# Substitutions in a nanobody against a PqqD family protein

Our target is a PqqD family protein from Microbacterium sp. BH-3-3-3: MDMNSDHVLYKMAEIGWVRTGDVVYVTLPAQLRPFAVLQLSETGSAIWELVDGRRRISGIVAETARQWGIDEKDVADAVTSFADALVTQNVLGIRPE

The starting nanobody, numbered sequentially like the target: QVQLQESGGGLVQSGGSLRLSCAASRNDVKFNDMGWYRQAPGNQRELVASILGRLVLIYVDSVKGRFTISRDIAENTVYLQMNSLNPEDTAVYYCKGVRRIRGRDYDYWGKGTQVTVSS

Predicted complex (target, then binder):
Amino acid sequence: MDMNSDHVLYKMAEIGWVRTGDVVYVTLPAQLRPFAVLQLSETGSAIWELVDGRRRISGIVAETARQWGIDEKDVADAVTSFADALVTQNVLGIRPE
Amino acid sequence: QVQLQESGGGLVQSGGSLRLSCAASRNDVKFNDMGWYRQAPGNQRELVASILGRLVLIYVDSVKGRFTISRDIAENTVYLQMNSLNPEDTAVYYCKGVRRIRGRDYDYWGKGTQVTVSS
């Protein structure tokens, strides 16, 4: 499924995560080998905190751009890449809304 | 046509640090993901760390907190900062780049750089 700005991101229910300082760590599903930890960058951690199962991708882009003082076009690429990576890892899901 | 070249390996004492670099031979070949793998004699090649796009980092548990992966998109280069090295980190370290083309992943590997950690 191709992502678009109207899709909603959500965290998969079985995924555990913690925040330590400005960095979010995510437990990858147990079936992955070898045992690995997913660590988000500071910007990725900020985007992660905006994924609430209600915001559209466009809303995440707008709020990230506002919080970091960055042009939305640059943020759109980063959010899309972030979402694609984490959906591929079965950490996030997407749905139309 | 694009080649990945690792550098920064060598001999270091236990507790020491090394910084590995891996540069692509062409800046016009974009990789979706980049990472580091290692292989000790008699073992299979294993993941060490990977960076997906720019914002998602993956570390195996044995290196978490000691190693840091990063990349410079403009220079088409990925780095691995290795701190608190121990003899179990001794291996040939390989750089990997992944290009995603029309929904298919294509893997590109460097030739490897030897890291040897003495006690």

Every structure and outcome here is a computed prediction, and real binding may differ.

## Ile55 and Val59

We begin with the nanobody's CDR2 loop: isoleucine in place of Leu55 and valine in place of Tyr59. Set against the parent, our best design so far, this variant's predicted binding is weaker. The parent's Leu55 rests against the target's Gly44, Ala78 and Phe82, while positions 55 and 59 make backbone hydrogen bonds to the target's Ser41 and Val37. The variant has no reliable placement, so neither substitution can be singled out.

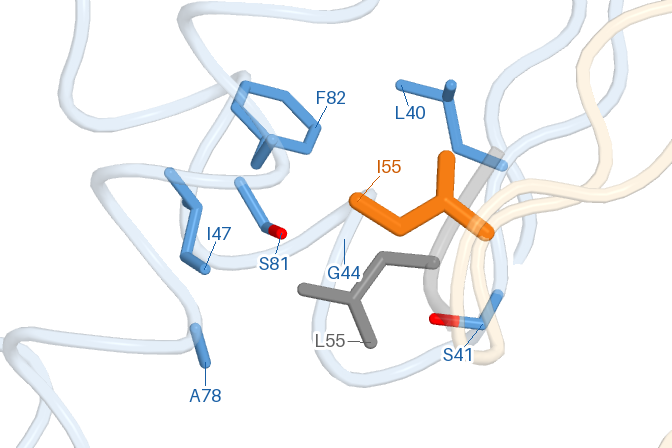
Ile55 overlaid near the target's Gly44 and Phe82, with old side chains gray, new ones orange and target residues blue. Dashes in these pictures mark polar contacts in a single prediction; the discussion ignores those that don't recur across predictions.

## Pro56 and Arg59

With proline in place of Val56 and arginine in place of Tyr59, predicted affinity is much lower. Val56 normally nestles among the target's Leu38, Leu40, Phe82 and Leu86. No dependable pose emerges; proline may distort the backbone between two hydrogen-bonding neighbors.

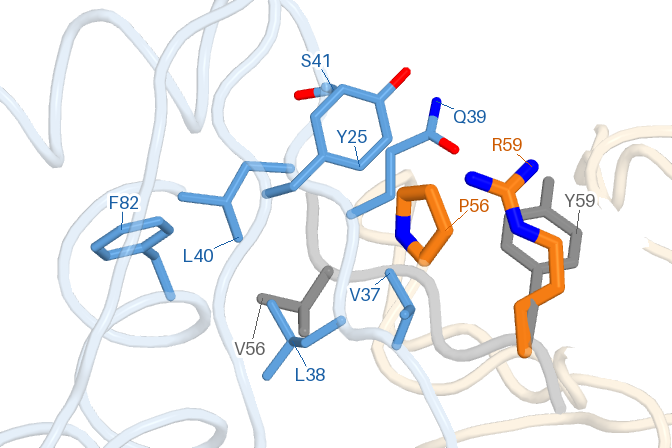
Pro56 and Arg59 overlaid near the target's Val37, Leu40 and Phe82.

## Leu58

With leucine in place of Ile58, we expect a gain in affinity. The side chain trades the target's Gln89 for its Leu38, plausibly a better partner for a hydrocarbon. This becomes the parent.

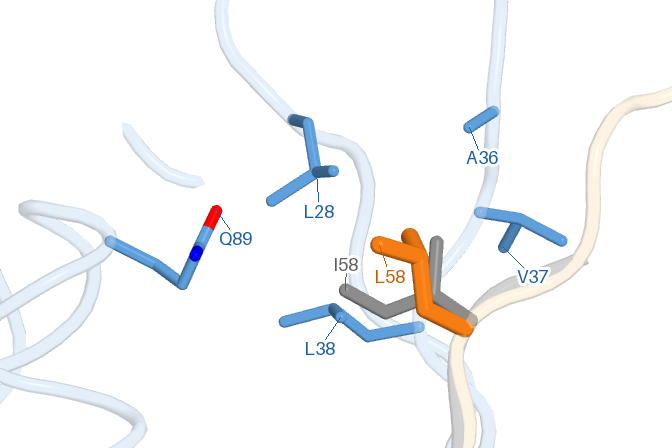
Leu58 with the target's Leu38 and Gln89.

## Thr53 and Asn59

Our calculations indicate that threonine in place of Gly53, with asparagine in place of Tyr59, strongly disfavors binding. The parent's Gly53 only grazes the target's Ser81, while its Tyr59 leans on the target's Gln39. Losing that ring may matter, but the variant's position is too uncertain to tell.

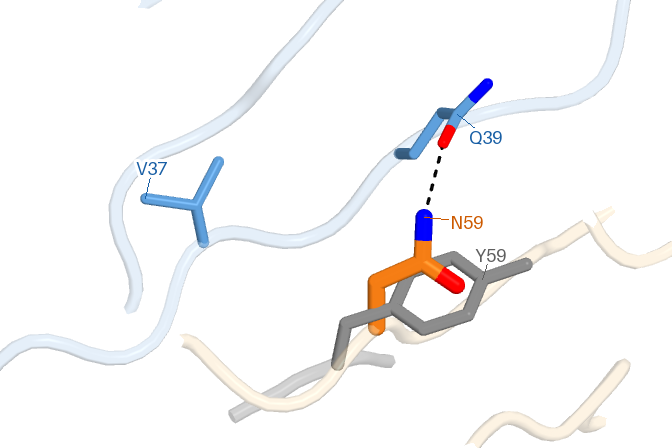
Asn59 with the target's Val37 and Gln39.

## Ala54, Glu55 and Lys57

Next come alanine in place of Arg54, glutamate in place of Leu55 and lysine in place of Leu57. Predicted binding is about equal to the parent's. Glu55 swaps hydrophobic packing for an extra hydrogen bond to the target's Ser41. Lys57 keeps the backbone bond to the target's Gln39 but loses the packing, and Ala54 makes no lasting contact. Gains and losses may cancel, and we keep the parent.

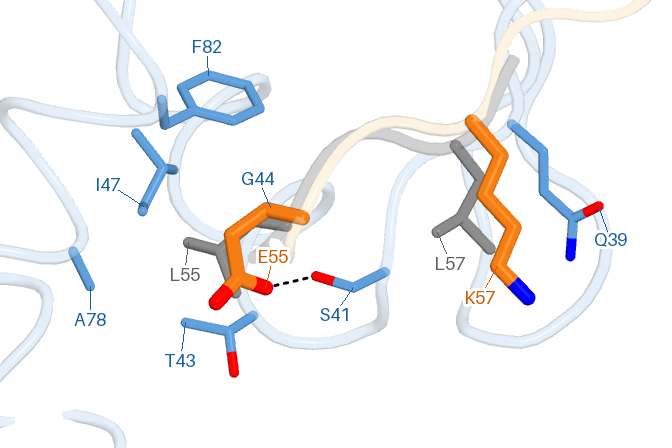
Glu55 and Lys57 with the target's Ser41 and Gln39.

## Gln53, Phe55 and Tyr57

Now we try glutamine in place of Gly53, phenylalanine in place of Leu55 and tyrosine in place of Leu57. Modelled binding is far inferior. The backbone bonds survive and Gln53 reaches the target's Ser81, but Phe55 loses the target's Gly44, and Val56 loses the target's Phe82. Perhaps the larger rings crowd the fit.

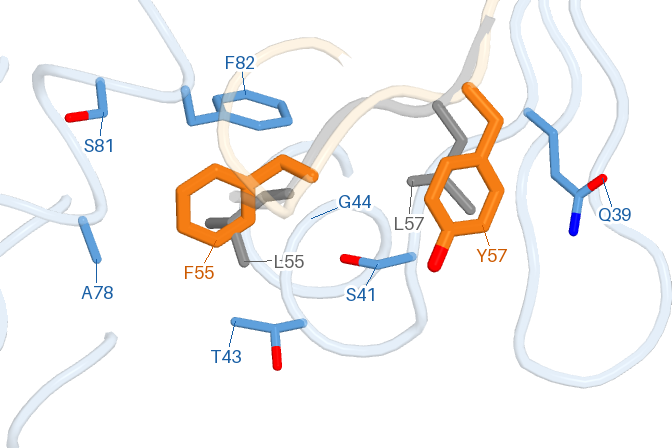
Phe55 and Tyr57 with the target's Gln39, Ser81 and Phe82.

## Gln53 and Asp55

With glutamine in place of Gly53 and aspartate in place of Leu55, predicted affinity is higher. Where glycine offered almost nothing, Gln53 meets the target's Ser81 and Ala85 and hydrogen-bonds to its Asp84. Asp55 gives up leucine's packing for an extra hydrogen bond to the target's Ser41. Either could account for the gain, and we carry both forward.

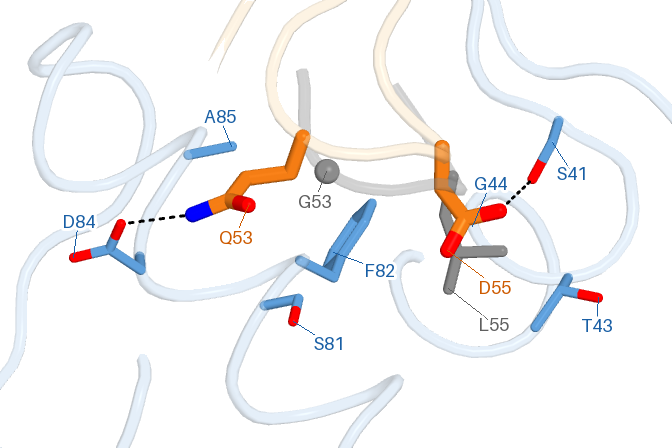
Gln53 and Asp55 with the target's Ser41, Ser81 and Asp84.

## Ser52, Asn55 and Met58

Take serine in place of Leu52, asparagine in place of Asp55 and methionine in place of Leu58. We expect a large loss in affinity. The parent's leucines touch the target's Gln89, Arg33 and Leu38. Disturbing them may contribute, though the variant never settles convincingly.

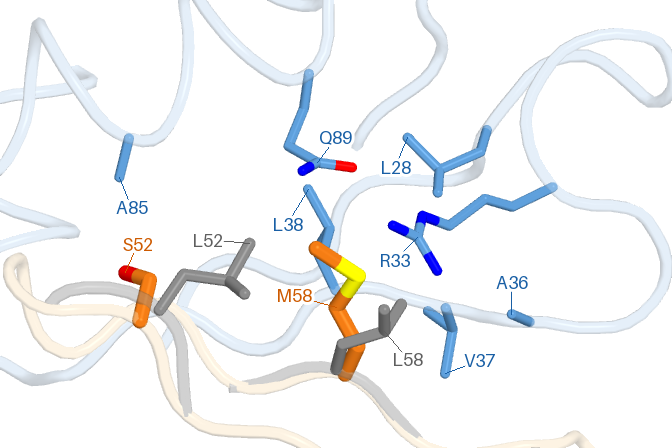
Ser52 and Met58 overlaid near the target's Gln89 and Leu38.

## Asn55, Ser58 and Thr59

Asparagine in place of Asp55, serine in place of Leu58 and threonine in place of Tyr59 are computed to strongly disfavor the complex. We get no trustworthy pose. Small polar side chains probably cannot replace the parent's packing on the target's Leu38 and Gln39.

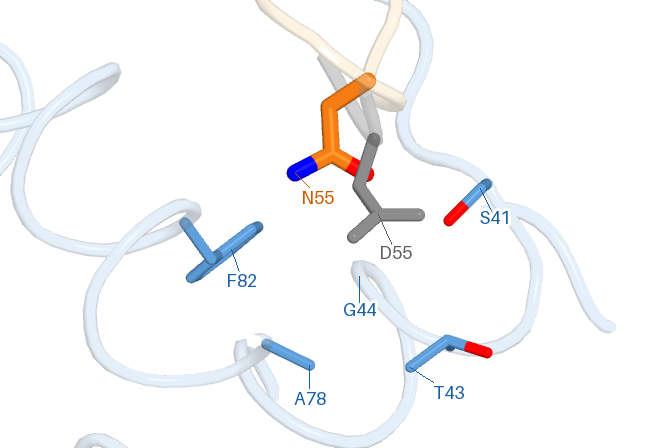
Asn55 overlaid near the target's Ser41 and Thr43.

## Glu55, Thr56 and Lys57

For glutamate in place of Asp55, threonine in place of Val56 and lysine in place of Leu57, the predicted interface is much worse. The nanobody docks differently: Thr56 meets the target's Thr27, and its neighbors lose their backbone bonds. Since Glu55 and Lys57 were tolerated earlier, suspicion falls on threonine's hydroxyl, poorly suited to valine's greasy pocket.

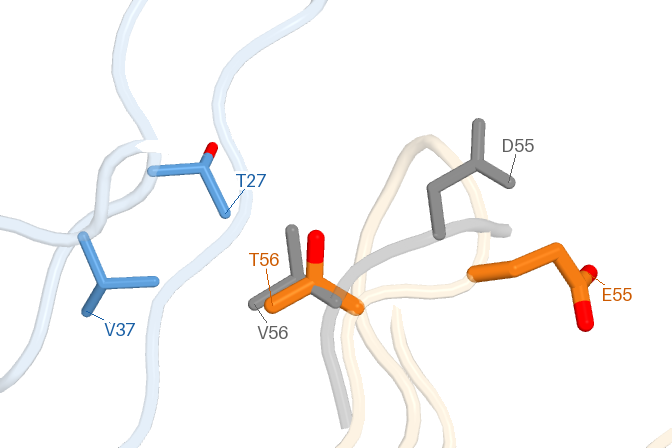
Thr56 and Glu55 with the target's Thr27 and Val37, the parent overlaid.

## Gly52 and Leu55

The variant with glycine in place of Leu52 and leucine in place of Asp55 is predicted to bind far less well. Its placement is unresolved. Leu55 served in earlier parents, so stripping the side chain that touches the target's Gln89 may be the greater cost.

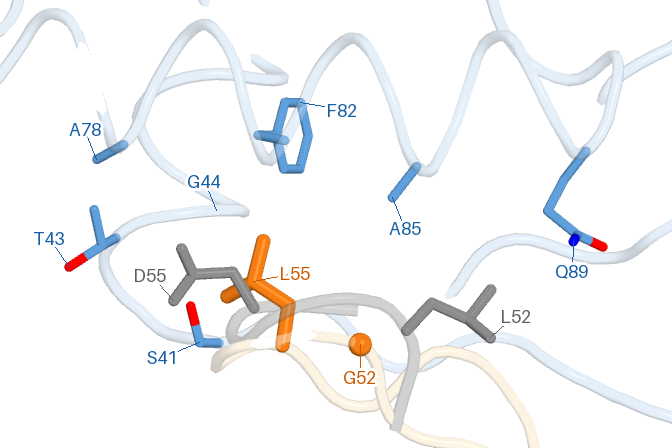
Gly52 and Leu55 overlaid near the target's Gln89 and Ser41.

## Glu33, Lys57 and Phe59

With glutamate in place of Asp33, lysine in place of Leu57 and phenylalanine in place of Tyr59, predicted affinity is much higher. Position 33, in CDR1, has no steady target contact before or after. Lys57 keeps only its backbone bond, and Phe59 preserves tyrosine's contacts. Gln53 shifts its hydrogen bond from the target's Asp84 to Ser81, and both Gln53 and Asp55 now touch the target's Phe82, while Val56 loses the target's Leu38. These shifts do not clearly explain so large a gain. All three substitutions join the parent.

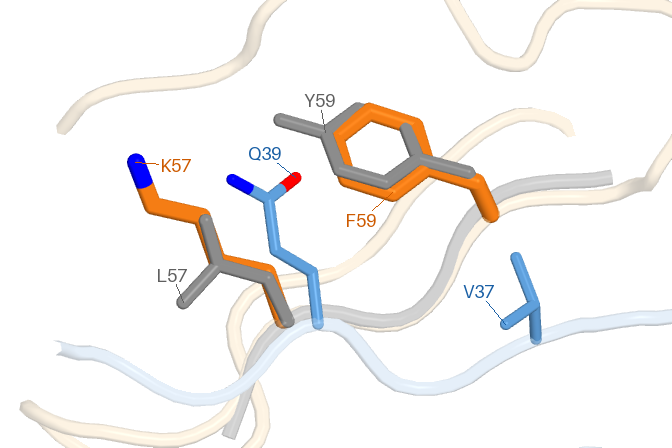
Lys57 and Phe59 with the target's Val37 and Gln39.

## Met52 and Asn55

With methionine in place of Leu52 and asparagine in place of Asp55, we expect affinity to fall sharply. The pose changes: Met52 leaves the target's Gln89 for Ser81 and Phe82, and Asn55 abandons the target's Ser41 for Thr43. That suggests the Ser41 bonds help hold the loop in register.

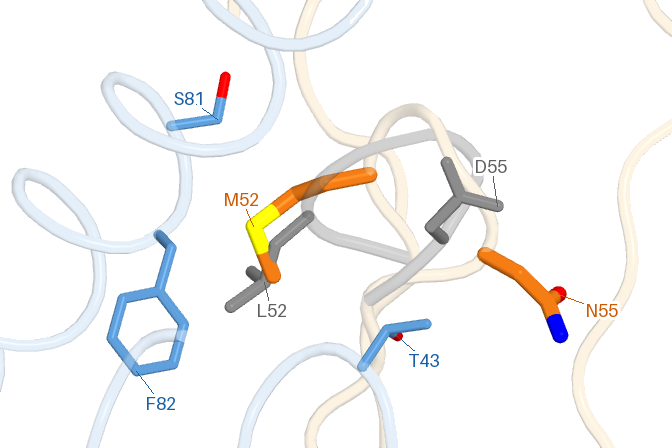
Met52 and Asn55 with the target's Thr43, Ser81 and Phe82, the parent overlaid.

## Asn54, Phe58 and Thr59

By our calculations, asparagine in place of Arg54, phenylalanine in place of Leu58 and threonine in place of Phe59 heavily disfavor binding. Arg54 contributes little contact, but Leu58 fits against the target's Leu28 and Leu38, where a ring may be too bulky. Without a credible pose, that remains a guess.

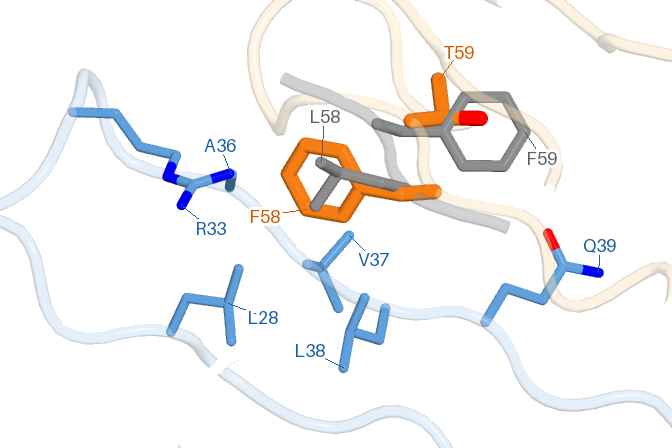
Phe58 and Thr59 overlaid near the target's Leu28, Leu38 and Gln39.

## Asp52, Leu55 and Trp59

For aspartate in place of Leu52, leucine in place of Asp55 and tryptophan in place of Phe59, the computed interface is far poorer. No clear arrangement emerges. Leucine cannot make aspartate's side-chain hydrogen bond to the target's Ser41, and a charge at 52 may be costly to bury.

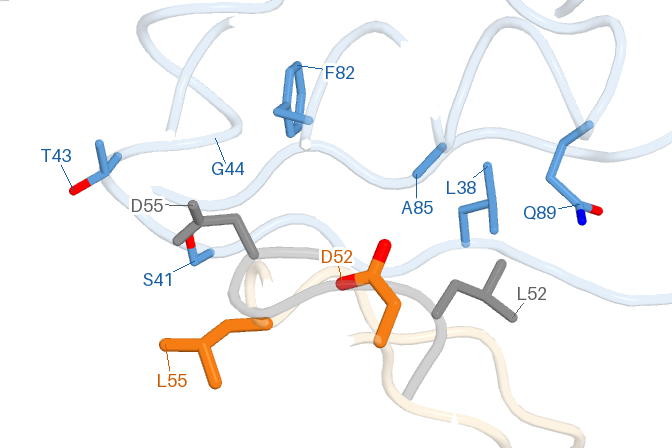
Asp52 and Leu55 overlaid near the target's Gln89 and Ser41.

## Pro52, Glu55 and Val59

Consider proline in place of Leu52, glutamate in place of Asp55 and valine in place of Phe59. Modelled binding is much weaker than the parent's. The backbone bonds at 55 and 59 persist, but packing thins: Pro52 merely brushes the target's Gln89, Glu55 loses its Phe82, and Val59 loses its Gln39. Backbone pairing alone seems insufficient.

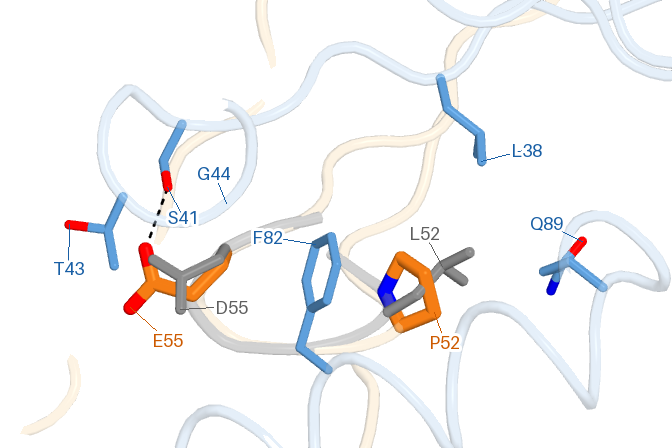
Pro52 and Glu55 with the target's Gln89, Ser41 and Phe82.

## His58 and Ala59

With histidine in place of Leu58 and alanine in place of Phe59, predicted affinity is far lower. The model cannot place this variant with assurance. Histidine is probably too polar for the target's Leu28 and Leu38, and alanine too short to reach its Gln39.

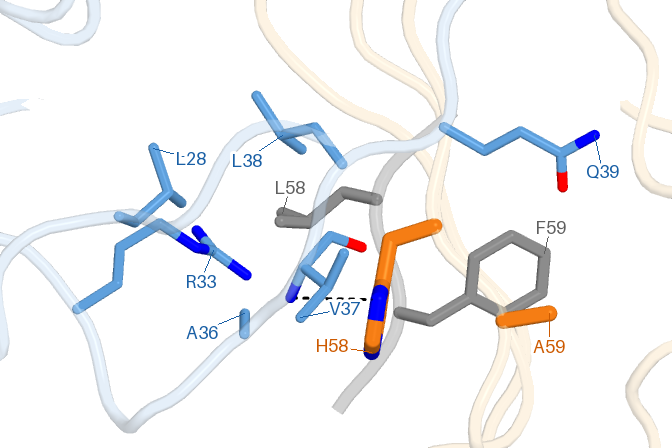
His58 and Ala59 overlaid near the target's Leu28, Leu38 and Gln39.

## What the target wants

Our best design carries Glu33, Gln53, Asp55, Lys57, Leu58 and Phe59, and is predicted to bind far better than the start, with a confidently modelled interface: QVQLQESGGGLVQSGGSLRLSCAASRNDVKFNEMGWYRQAPGNQRELVASILQRDVKLFVDSVKGRFTISRDIAENTVYLQMNSLNPEDTAVYYCKGVRRIRGRDYDYWGKGTQVTVSS

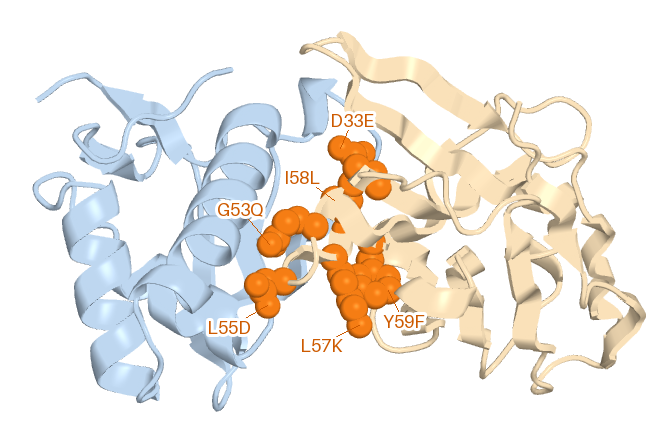
The final complex, target pale blue and nanobody pale orange, with substituted side chains as orange spheres.

The predictions favor a nanobody that runs alongside the target's strand, with positions 55, 57, 59 and 61 making backbone hydrogen bonds to the target's Ser41, Gln39, Val37 and Phe35. Between these, they favor aliphatic side chains: Val56 against the target's Leu40, Phe82 and Leu86, and Leu58 against its Leu28 and Leu38.

They also favor Leu52 by the target's Gln89, Gln53 along the helix at its Ser81, a short acidic residue at 55 for its Ser41, and phenylalanine or tyrosine at 59 over its Gln39. Position 57 accepts leucine or lysine.

Designs predicted to fare poorly replace Leu52, put proline or polar groups at 56, put polar or bulky groups at 58, or strip the ring from 59. Only Leu58 was tested alone, so the other preferences are inferences from combined substitutions.